Biochemist: The target is phosphoribosyl-ATP pyrophosphatase from Chloroflexota.

Target sequence: MRDILDELGEVIETRKRCPTPGSYTARLLANGDEILKKVGEEAVEVILAGKGQSDQRVIEEAADLLYHLLVLLAYRGLSLDDVRAELARRRH

Starting minibinder: MSELERVRERAERLKDKYLAKVIELMRRGSSLDKIVFIGAKMAVLHSALEAGVSDVEELKRIIENVPNMTNEEASRLVQYYLAKRPRRWFQ

Predicted complex (target, then binder):
């Protein structure tokens, strides 16, 4: 079943294959160290939001973190389906 | 390299320094209050850069003021810049 995260993953794969000038995603995909820094930064933002900000802020930063994780997966030739398979494996 | 580009690079380096410090604090088992204090400084720089601040003097003031900001000051700036950042992930 396909959802918004799968749609976002497809957009990211498109930018990986066909980089669009000026695209934020294309810029990230050109520099793996930047992707890793963004994951760390968004994780910090999630911590700050969870500690003392609104529910909406938590949602926003969680979305930011999820997006950057999808970019990291694509950069490494992986997808959200690989993560789903790992989680399914852990049901045992 | 333009002055704006140089100042943006300074802001990026300072942001990276605060990120590294947050990671170090976590690895040491430091208090959450200390982690949040340093993380708030990182967040100001991060949000301003994502908002695409193009006023050189505005960005210089942020760099100069961040080390001495309170959590309350940092929170206000982050909220200000979050309202300005583009979010075009599906483009």
């Amino acid at each position: 079943m396909r959802d918004i995260l799968d749609e976002l993953g497809e957009v990211i794969e498109t930018r990986k294959r066909c980089p669009t000038p000026g695209s934020y995603t294309a810029r990230l995909l050109a520099n793996g160290d930047e992707i890793l820094k963004k994951v760390g930064e968004e994780a910090v933002e999630v911590i700050l939001a969870g500690k003392g900000q609104s529910d909406q802020r938590v949602i926003e930063e969680a979305a930011d973190l999820l997006y950057h994780l999808l970019v990291l997966l694509a950069y490494r030739g992986l997808s959200l389906d690989d993560v789903r398979a790992e989680l399914a494996r852990r049901r045992h | 390299m333009s002055e704006l580009e140089r100042v943006r690079e300074r802001a990026e380096r300072l942001k990276d320094k605060y990120l590294a410090k947050v990671i170090e604090l976590m690895r040491r088992g430091s208090s959450l209050d200390k982690i949040v204090f340093i993380g708030a400084k990182m967040a100001v720089l991060h949000s301003a850069l994502e908002a695409g601040v193009s006023d050189v003097e505005e960005l210089k003031r942020i760099i100069e003021n961040v080390p001495n900001m309170t959590n309350e000051e940092a929170s206000r700036l982050v909220q200000y810049y979050l309202a300005k950042r583009p979010r075009r992930w599906f483009q």

All structures and binding changes here come from a model's predictions for each variant, not from measurements.

The first candidate is K15H+M42H+F90H. What do those binder residues touch on the target?

Structural biologist: Lys15 forms a salt bridge with the target's Glu41, Met42 rests against its Glu41 and Val44, and Phe90 against its Ile4, Glu7 and Leu8. The candidate ranks far worse. His15 and His42 still reach Glu41, but His90 has no stable partner, so lost hydrophobic contact may contribute.

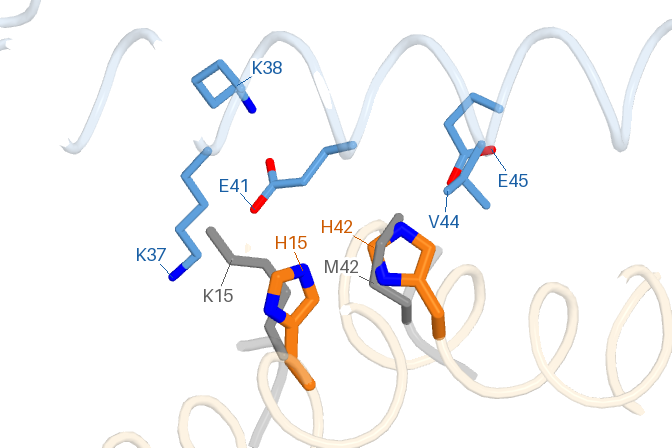
M42H and K15H near target Glu41 and Val44, with old side chains gray, new ones orange and target residues blue. Here and below, any dashes link polar atoms that lie close in one sampled model; the discussion ignores those that don't recur across predictions.

Biochemist: And K15R+F90Q, at two of the same sites?

Structural biologist: Predicted affinity is lower. Arg15 keeps the salt bridge, while Gln90 only grazes the target's Arg15, again suggesting that the hydrophobic patch needs covering.

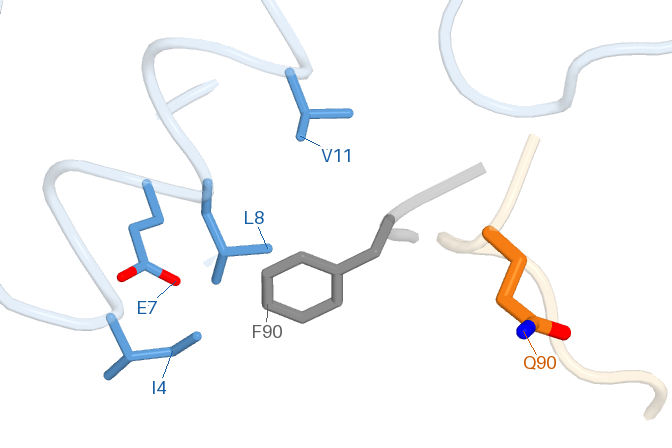
F90Q beside target Ile4, Glu7 and Leu8.

Biochemist: What about M42V alone, over the target's Glu41 and Val44?

Structural biologist: It ranks worse. Valine hardly reaches either, so methionine's length probably matters.

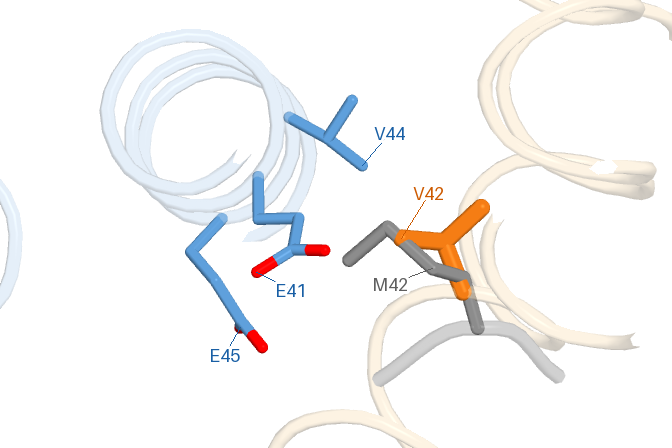
M42V beside target Glu41 and Val44.

Biochemist: How does K15Y+G39W+M42R fare?

Structural biologist: Besides the two Glu41 contacts, this changes Gly39, in the binder's second helix, just within reach of the target's Val44 and Leu48. It is far less likely to bind, by the model. No reliable binding arrangement emerges; perhaps tryptophan has no room.

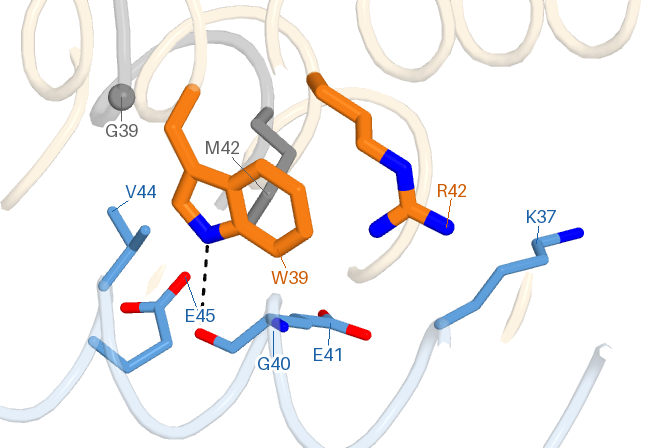
G39W and M42R near target Glu41 and Val44.

Biochemist: And L19H+M42D+L82K?

Structural biologist: Leu19 lies against the target's Gly40 and Glu41, which Met42 also borders at Glu41, and Leu82 meets its Arg57. Predicted affinity is much lower. His19 keeps its partners and Lys82 gains salt bridges, but Asp42 only brushes Val44. An acid near Glu41 may be unwelcome.

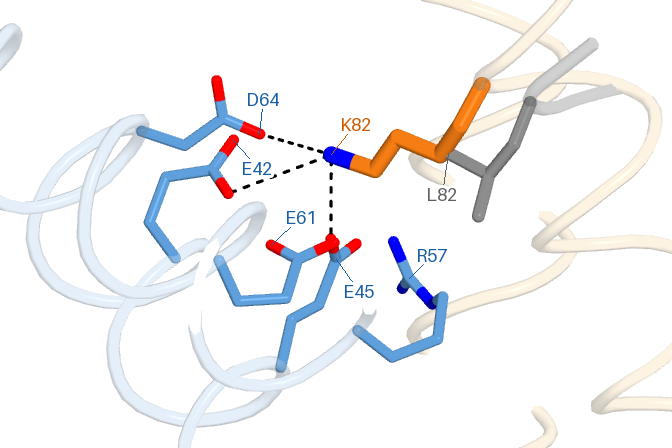
L82K among target Glu42, Glu45, Glu61 and Asp64.

Biochemist: What does W89Y do in the binder's tail?

Structural biologist: Trp89 sits against the target's Ala63, Asp64 and Tyr67. The swap is expected to enhance affinity and gives the new running best. Tyr89 nestles among the target's Tyr24, Asp64, Tyr67 and His68 and hydrogen-bonds to Asp64. A ring bearing a hydroxyl seems to suit this partly polar site.

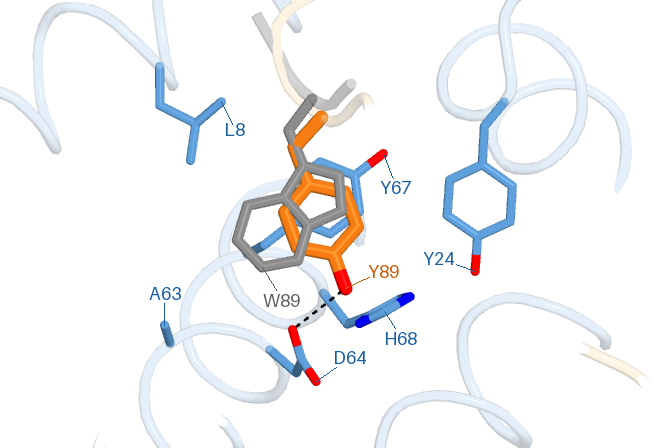
W89Y among target Tyr24, Asp64, Tyr67 and His68.

Biochemist: Building on that, V36W+Q91Y?

Structural biologist: Val36 touches the target's Leu48 and Lys51, and Gln91 makes backbone hydrogen bonds with its Arg15 and Ser23. This ranks far worse. Trp36 keeps the same neighbors, but Tyr91 shifts to the target's Leu8 and Val11, and Tyr89 loses its hydrogen bond. A displaced tail or crowding at 36 could be responsible.

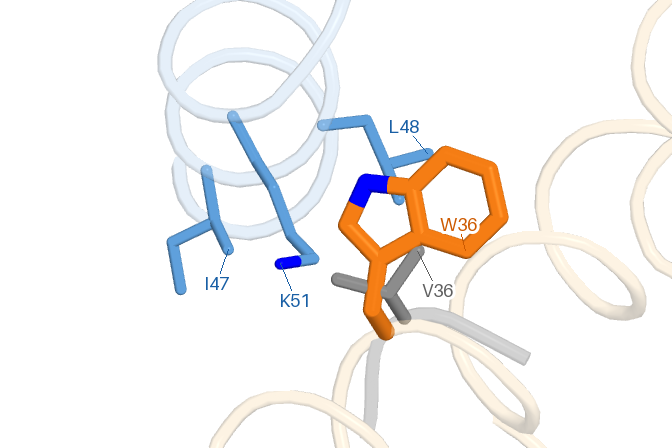
V36W beside target Leu48 and Lys51.

Biochemist: What about M26E+G39M?

Structural biologist: Met26 grazes the target's Ile47, as Gly39 does its Val44 and Leu48. Predicted affinity drops sharply, and the model cannot place the binder with confidence. Both candidates that enlarge Gly39 end this way, hinting at tight space, though neither isolates it.

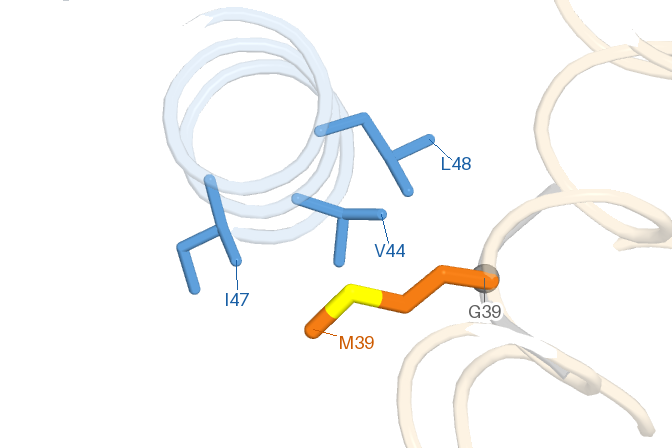
G39M near target Val44, Ile47 and Leu48.

Biochemist: And A40N?

Structural biologist: Ala40 lightly touches the target's Leu48. The ranking is about the same. Asparagine's contact is just as light, so it apparently adds little and is not kept.

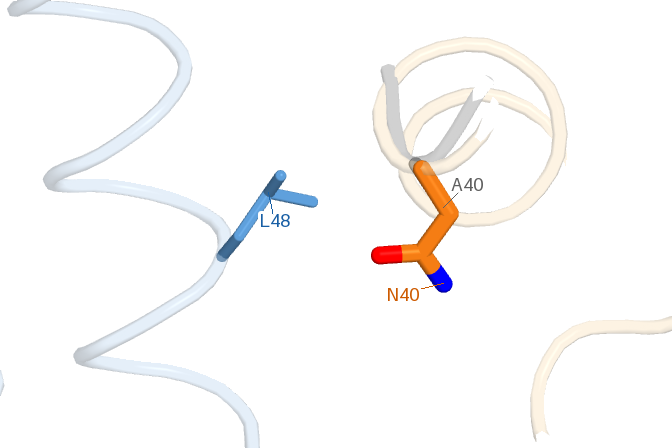
A40N beside target Leu48.

Biochemist: How about R87K?

Structural biologist: Arg87, in the tail, has no stable partner in the running best. Predicted affinity is essentially unchanged, so arginine stays. Lys87 pairs with the target's Asp64, but a salt bridge from a loop may be worth little.

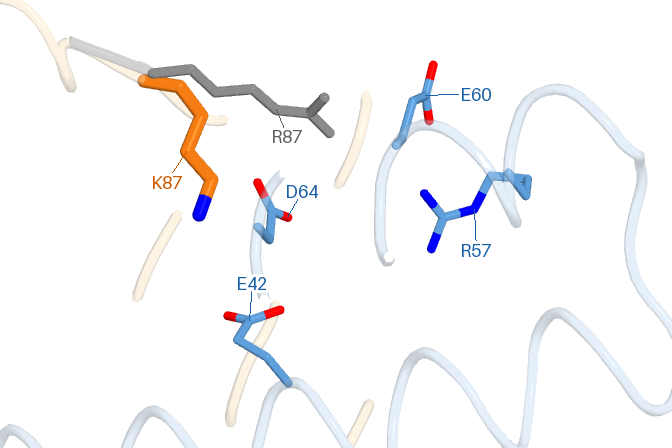
R87K near target Glu60 and Asp64.

Biochemist: What happens with A43R+Y89T+F90Y?

Structural biologist: Ala43 skims the target's Glu45 and Leu48, while Tyr89 and Phe90 fill their separate sites. The candidate ranks much worse. Arg43 pairs with Glu45 but approaches the target's positive Arg57. Thr89 loses steady contact, and Tyr90 moves into the site Tyr89 leaves, so one ring probably cannot replace two.

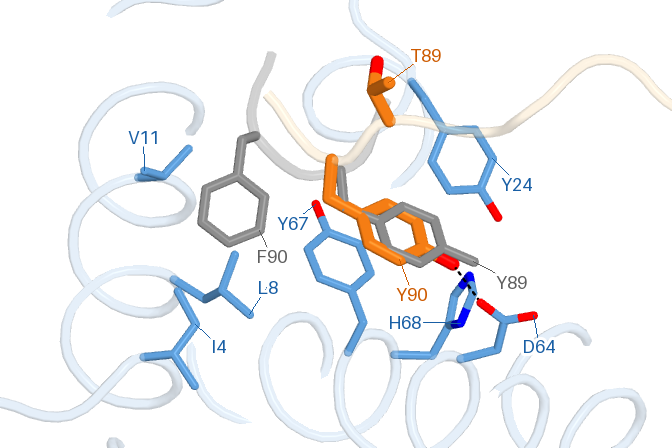
F90Y and Y89T near target Leu8, Tyr24, Asp64 and Tyr67.

Biochemist: And A40Q+S47N+E50N, along the second helix?

Structural biologist: Ala40 brushes the target's Leu48, Ser47 has no regular partner, and Glu50 forms a salt bridge with the target's Lys38. Predicted affinity is higher, and all three swaps join the running best. Gln40 leans on Leu48, while Asn47 and Asn50 hydrogen-bond to the target's Glu45 and Lys38, respectively. Neutral amides may suit this mix of charges, though no single swap can be credited.

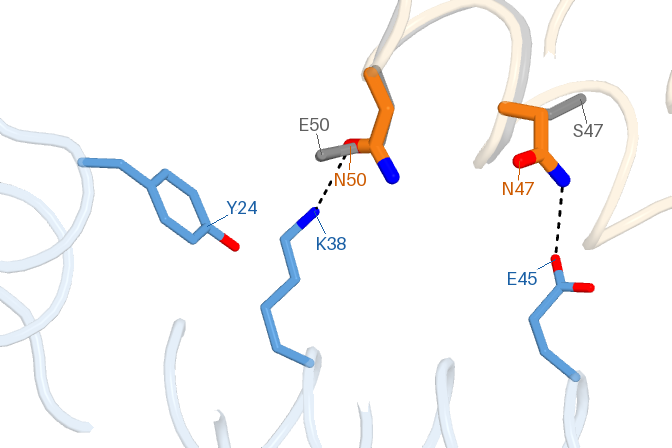
E50N and S47N near target Lys38 and Glu45.

Biochemist: What about L19F+Q91R?

Structural biologist: Leu19 covers the target's Gly40 and Glu41, and Gln91 has its backbone bonds. The pair is expected to reduce affinity. Arg91 preserves those bonds and Phe19 also reaches the target's Val44, but Gln40 comes off Leu48. The bulkier ring may nudge the helices out of position.

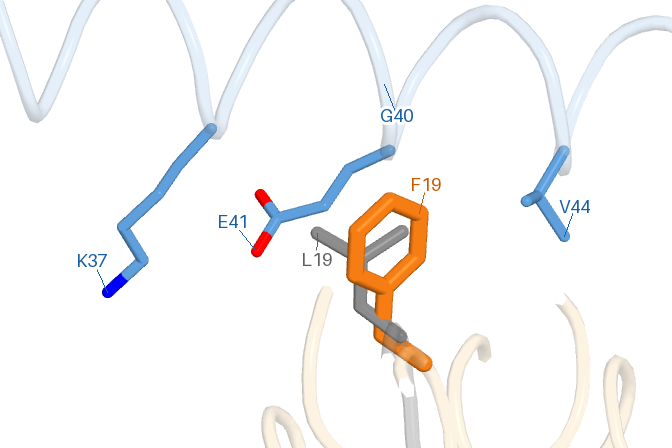
L19F beside target Gly40, Glu41 and Val44.

Biochemist: And V36F+Q40V?

Structural biologist: Both old residues contact the target's Leu48, and Val36 also its Lys51. Binding is far less likely, by the model. Phe36 keeps both partners, while Val40 scarcely reaches Leu48. Since alanine and asparagine are tolerated at 40 with equally little contact, I suspect the ring at 36.

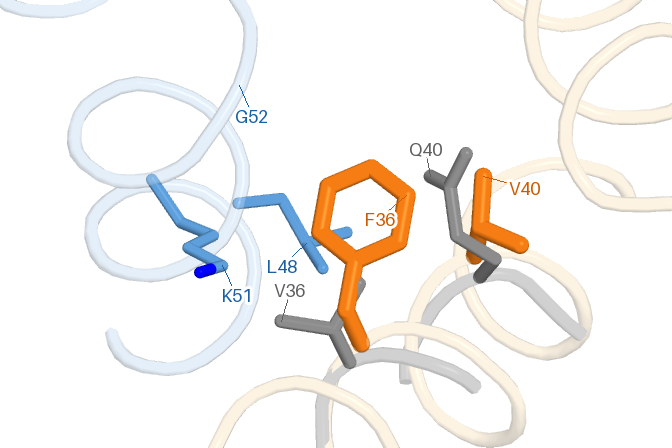
V36F and Q40V beside target Leu48 and Lys51.

Biochemist: How does Q40W+A43K do?

Structural biologist: Gln40 rests on the target's Leu48, which Ala43 skims along with Glu45. It ranks far worse. Trp40 retains Leu48, and Lys43 bridges to the target's Glu45 and Glu61 but nears its Arg57. Repulsion or added bulk may outweigh the salt bridges.

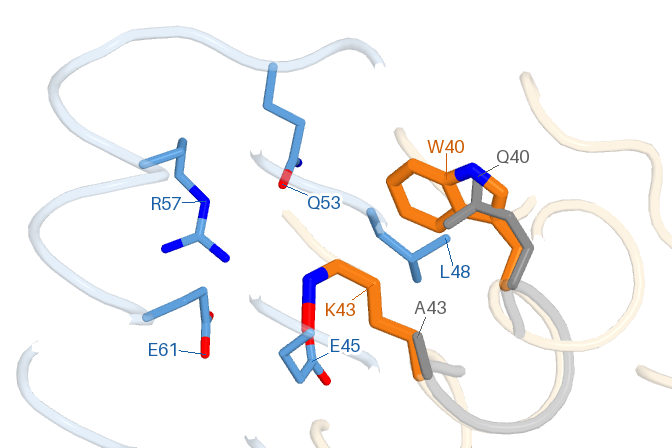
A43K and Q40W near target Glu45, Leu48, Arg57 and Glu61.

Biochemist: And M26Q alone?

Structural biologist: Met26, in the first helix, now lies against the target's Ile47. Predicted affinity is lower. Gln26 loses that contact, presumably because a polar amide is a poor match for isoleucine.

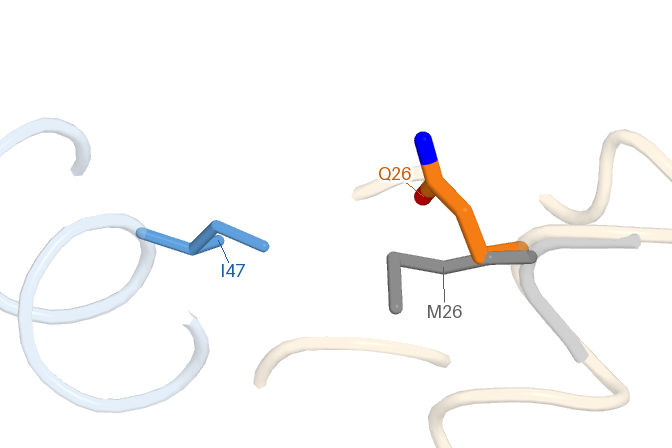
M26Q beside target Ile47.

Biochemist: What about A43R+L82I?

Structural biologist: Ala43 borders the target's Glu45 and Leu48, and Leu82 touches its Arg57. This is expected to reduce affinity greatly. Ile82 keeps its contact, while Arg43 bonds with the target's Glu45 and Gln53 but sits near Arg57. Every candidate with a long, positive residue at 43 fares badly, suggesting a size or charge mismatch, though none isolates it.

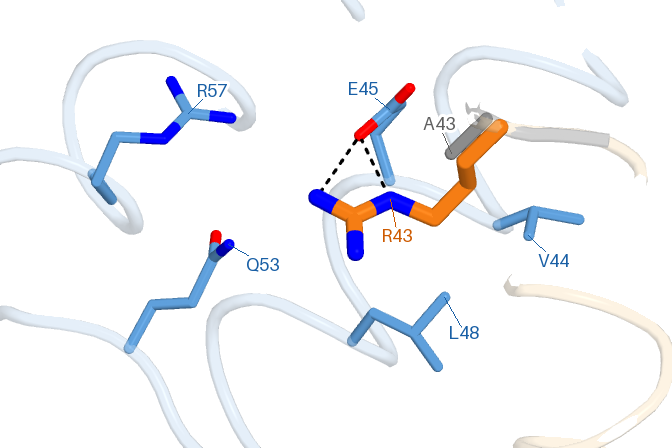
A43R among target Glu45, Leu48, Gln53 and Arg57.

Biochemist: And K15N+L82S?

Structural biologist: Lys15 pairs with the target's Glu41 but lies near its like-charged Lys38; Leu82 meets Arg57. The candidate ranks better and becomes the running best. Asn15 hydrogen-bonds to Glu41, and Ser82 to the target's Arg57 and Glu61. Relief from repulsion, a better polar match at 82, or both may explain the gain.

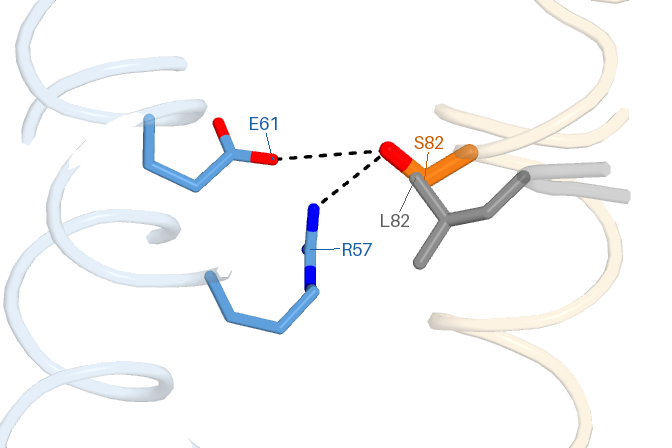
L82S beside target Arg57 and Glu61.

Biochemist: What does F90I do?

Structural biologist: Phe90 spans the target's Ile4, Glu7 and Leu8. The swap makes binding less likely, by the model. Ile90 holds only Leu8, so this patch seems to need the ring's breadth as well as its hydrophobicity.

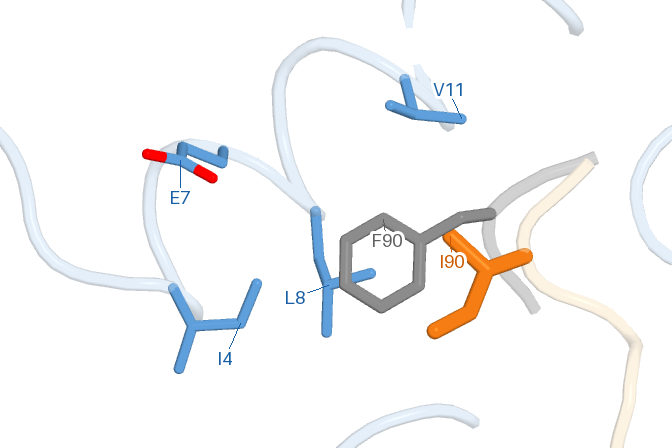
F90I beside target Ile4, Glu7 and Leu8.

Biochemist: Which design is best overall?

Structural biologist: The one carrying K15N+A40Q+S47N+E50N+L82S+W89Y. It ranks far better than the start, with a confidently predicted interface.

Its sequence: MSELERVRERAERLNDKYLAKVIELMRRGSSLDKIVFIGQKMAVLHNALNAGVSDVEELKRIIENVPNMTNEEASRLVQYYSAKRPRRYFQ

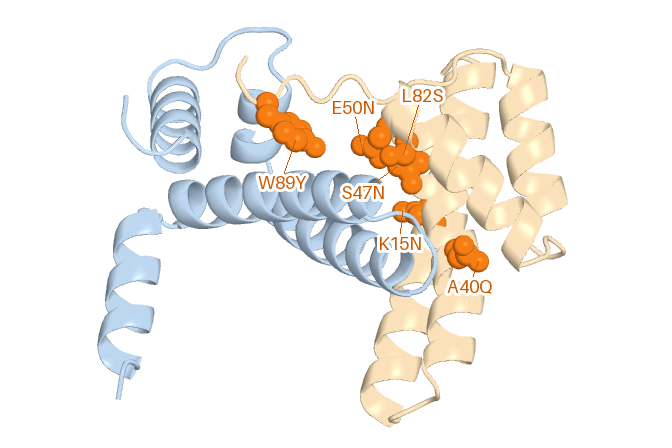
The final complex, with the target pale blue, the binder pale orange and side chains that differ from the start as orange spheres.

Biochemist: So what does this target want from a binder?

Structural biologist: The predictions favor two rings in the binder's tail: Tyr89, hydrogen-bonded to the target's Asp64, and Phe90, over its Ile4 and Leu8. Along the binder's helices they favor nonaromatic, hydrophobic Leu19, Met26, Val36 and Met42. Around these, the best design uses neutral polar residues: Gln40 against the target's Leu48, and Asn15, Asn47, Asn50 and Ser82 hydrogen-bonded to its charged side chains.

They argue against shortening Met42, making position 26 polar or giving up Phe90's ring. Less certainly, since the evidence comes from combined swaps, they disfavor bulk at binder positions 19, 36 and 39, and long, positive side chains at 43, even when those add salt bridges.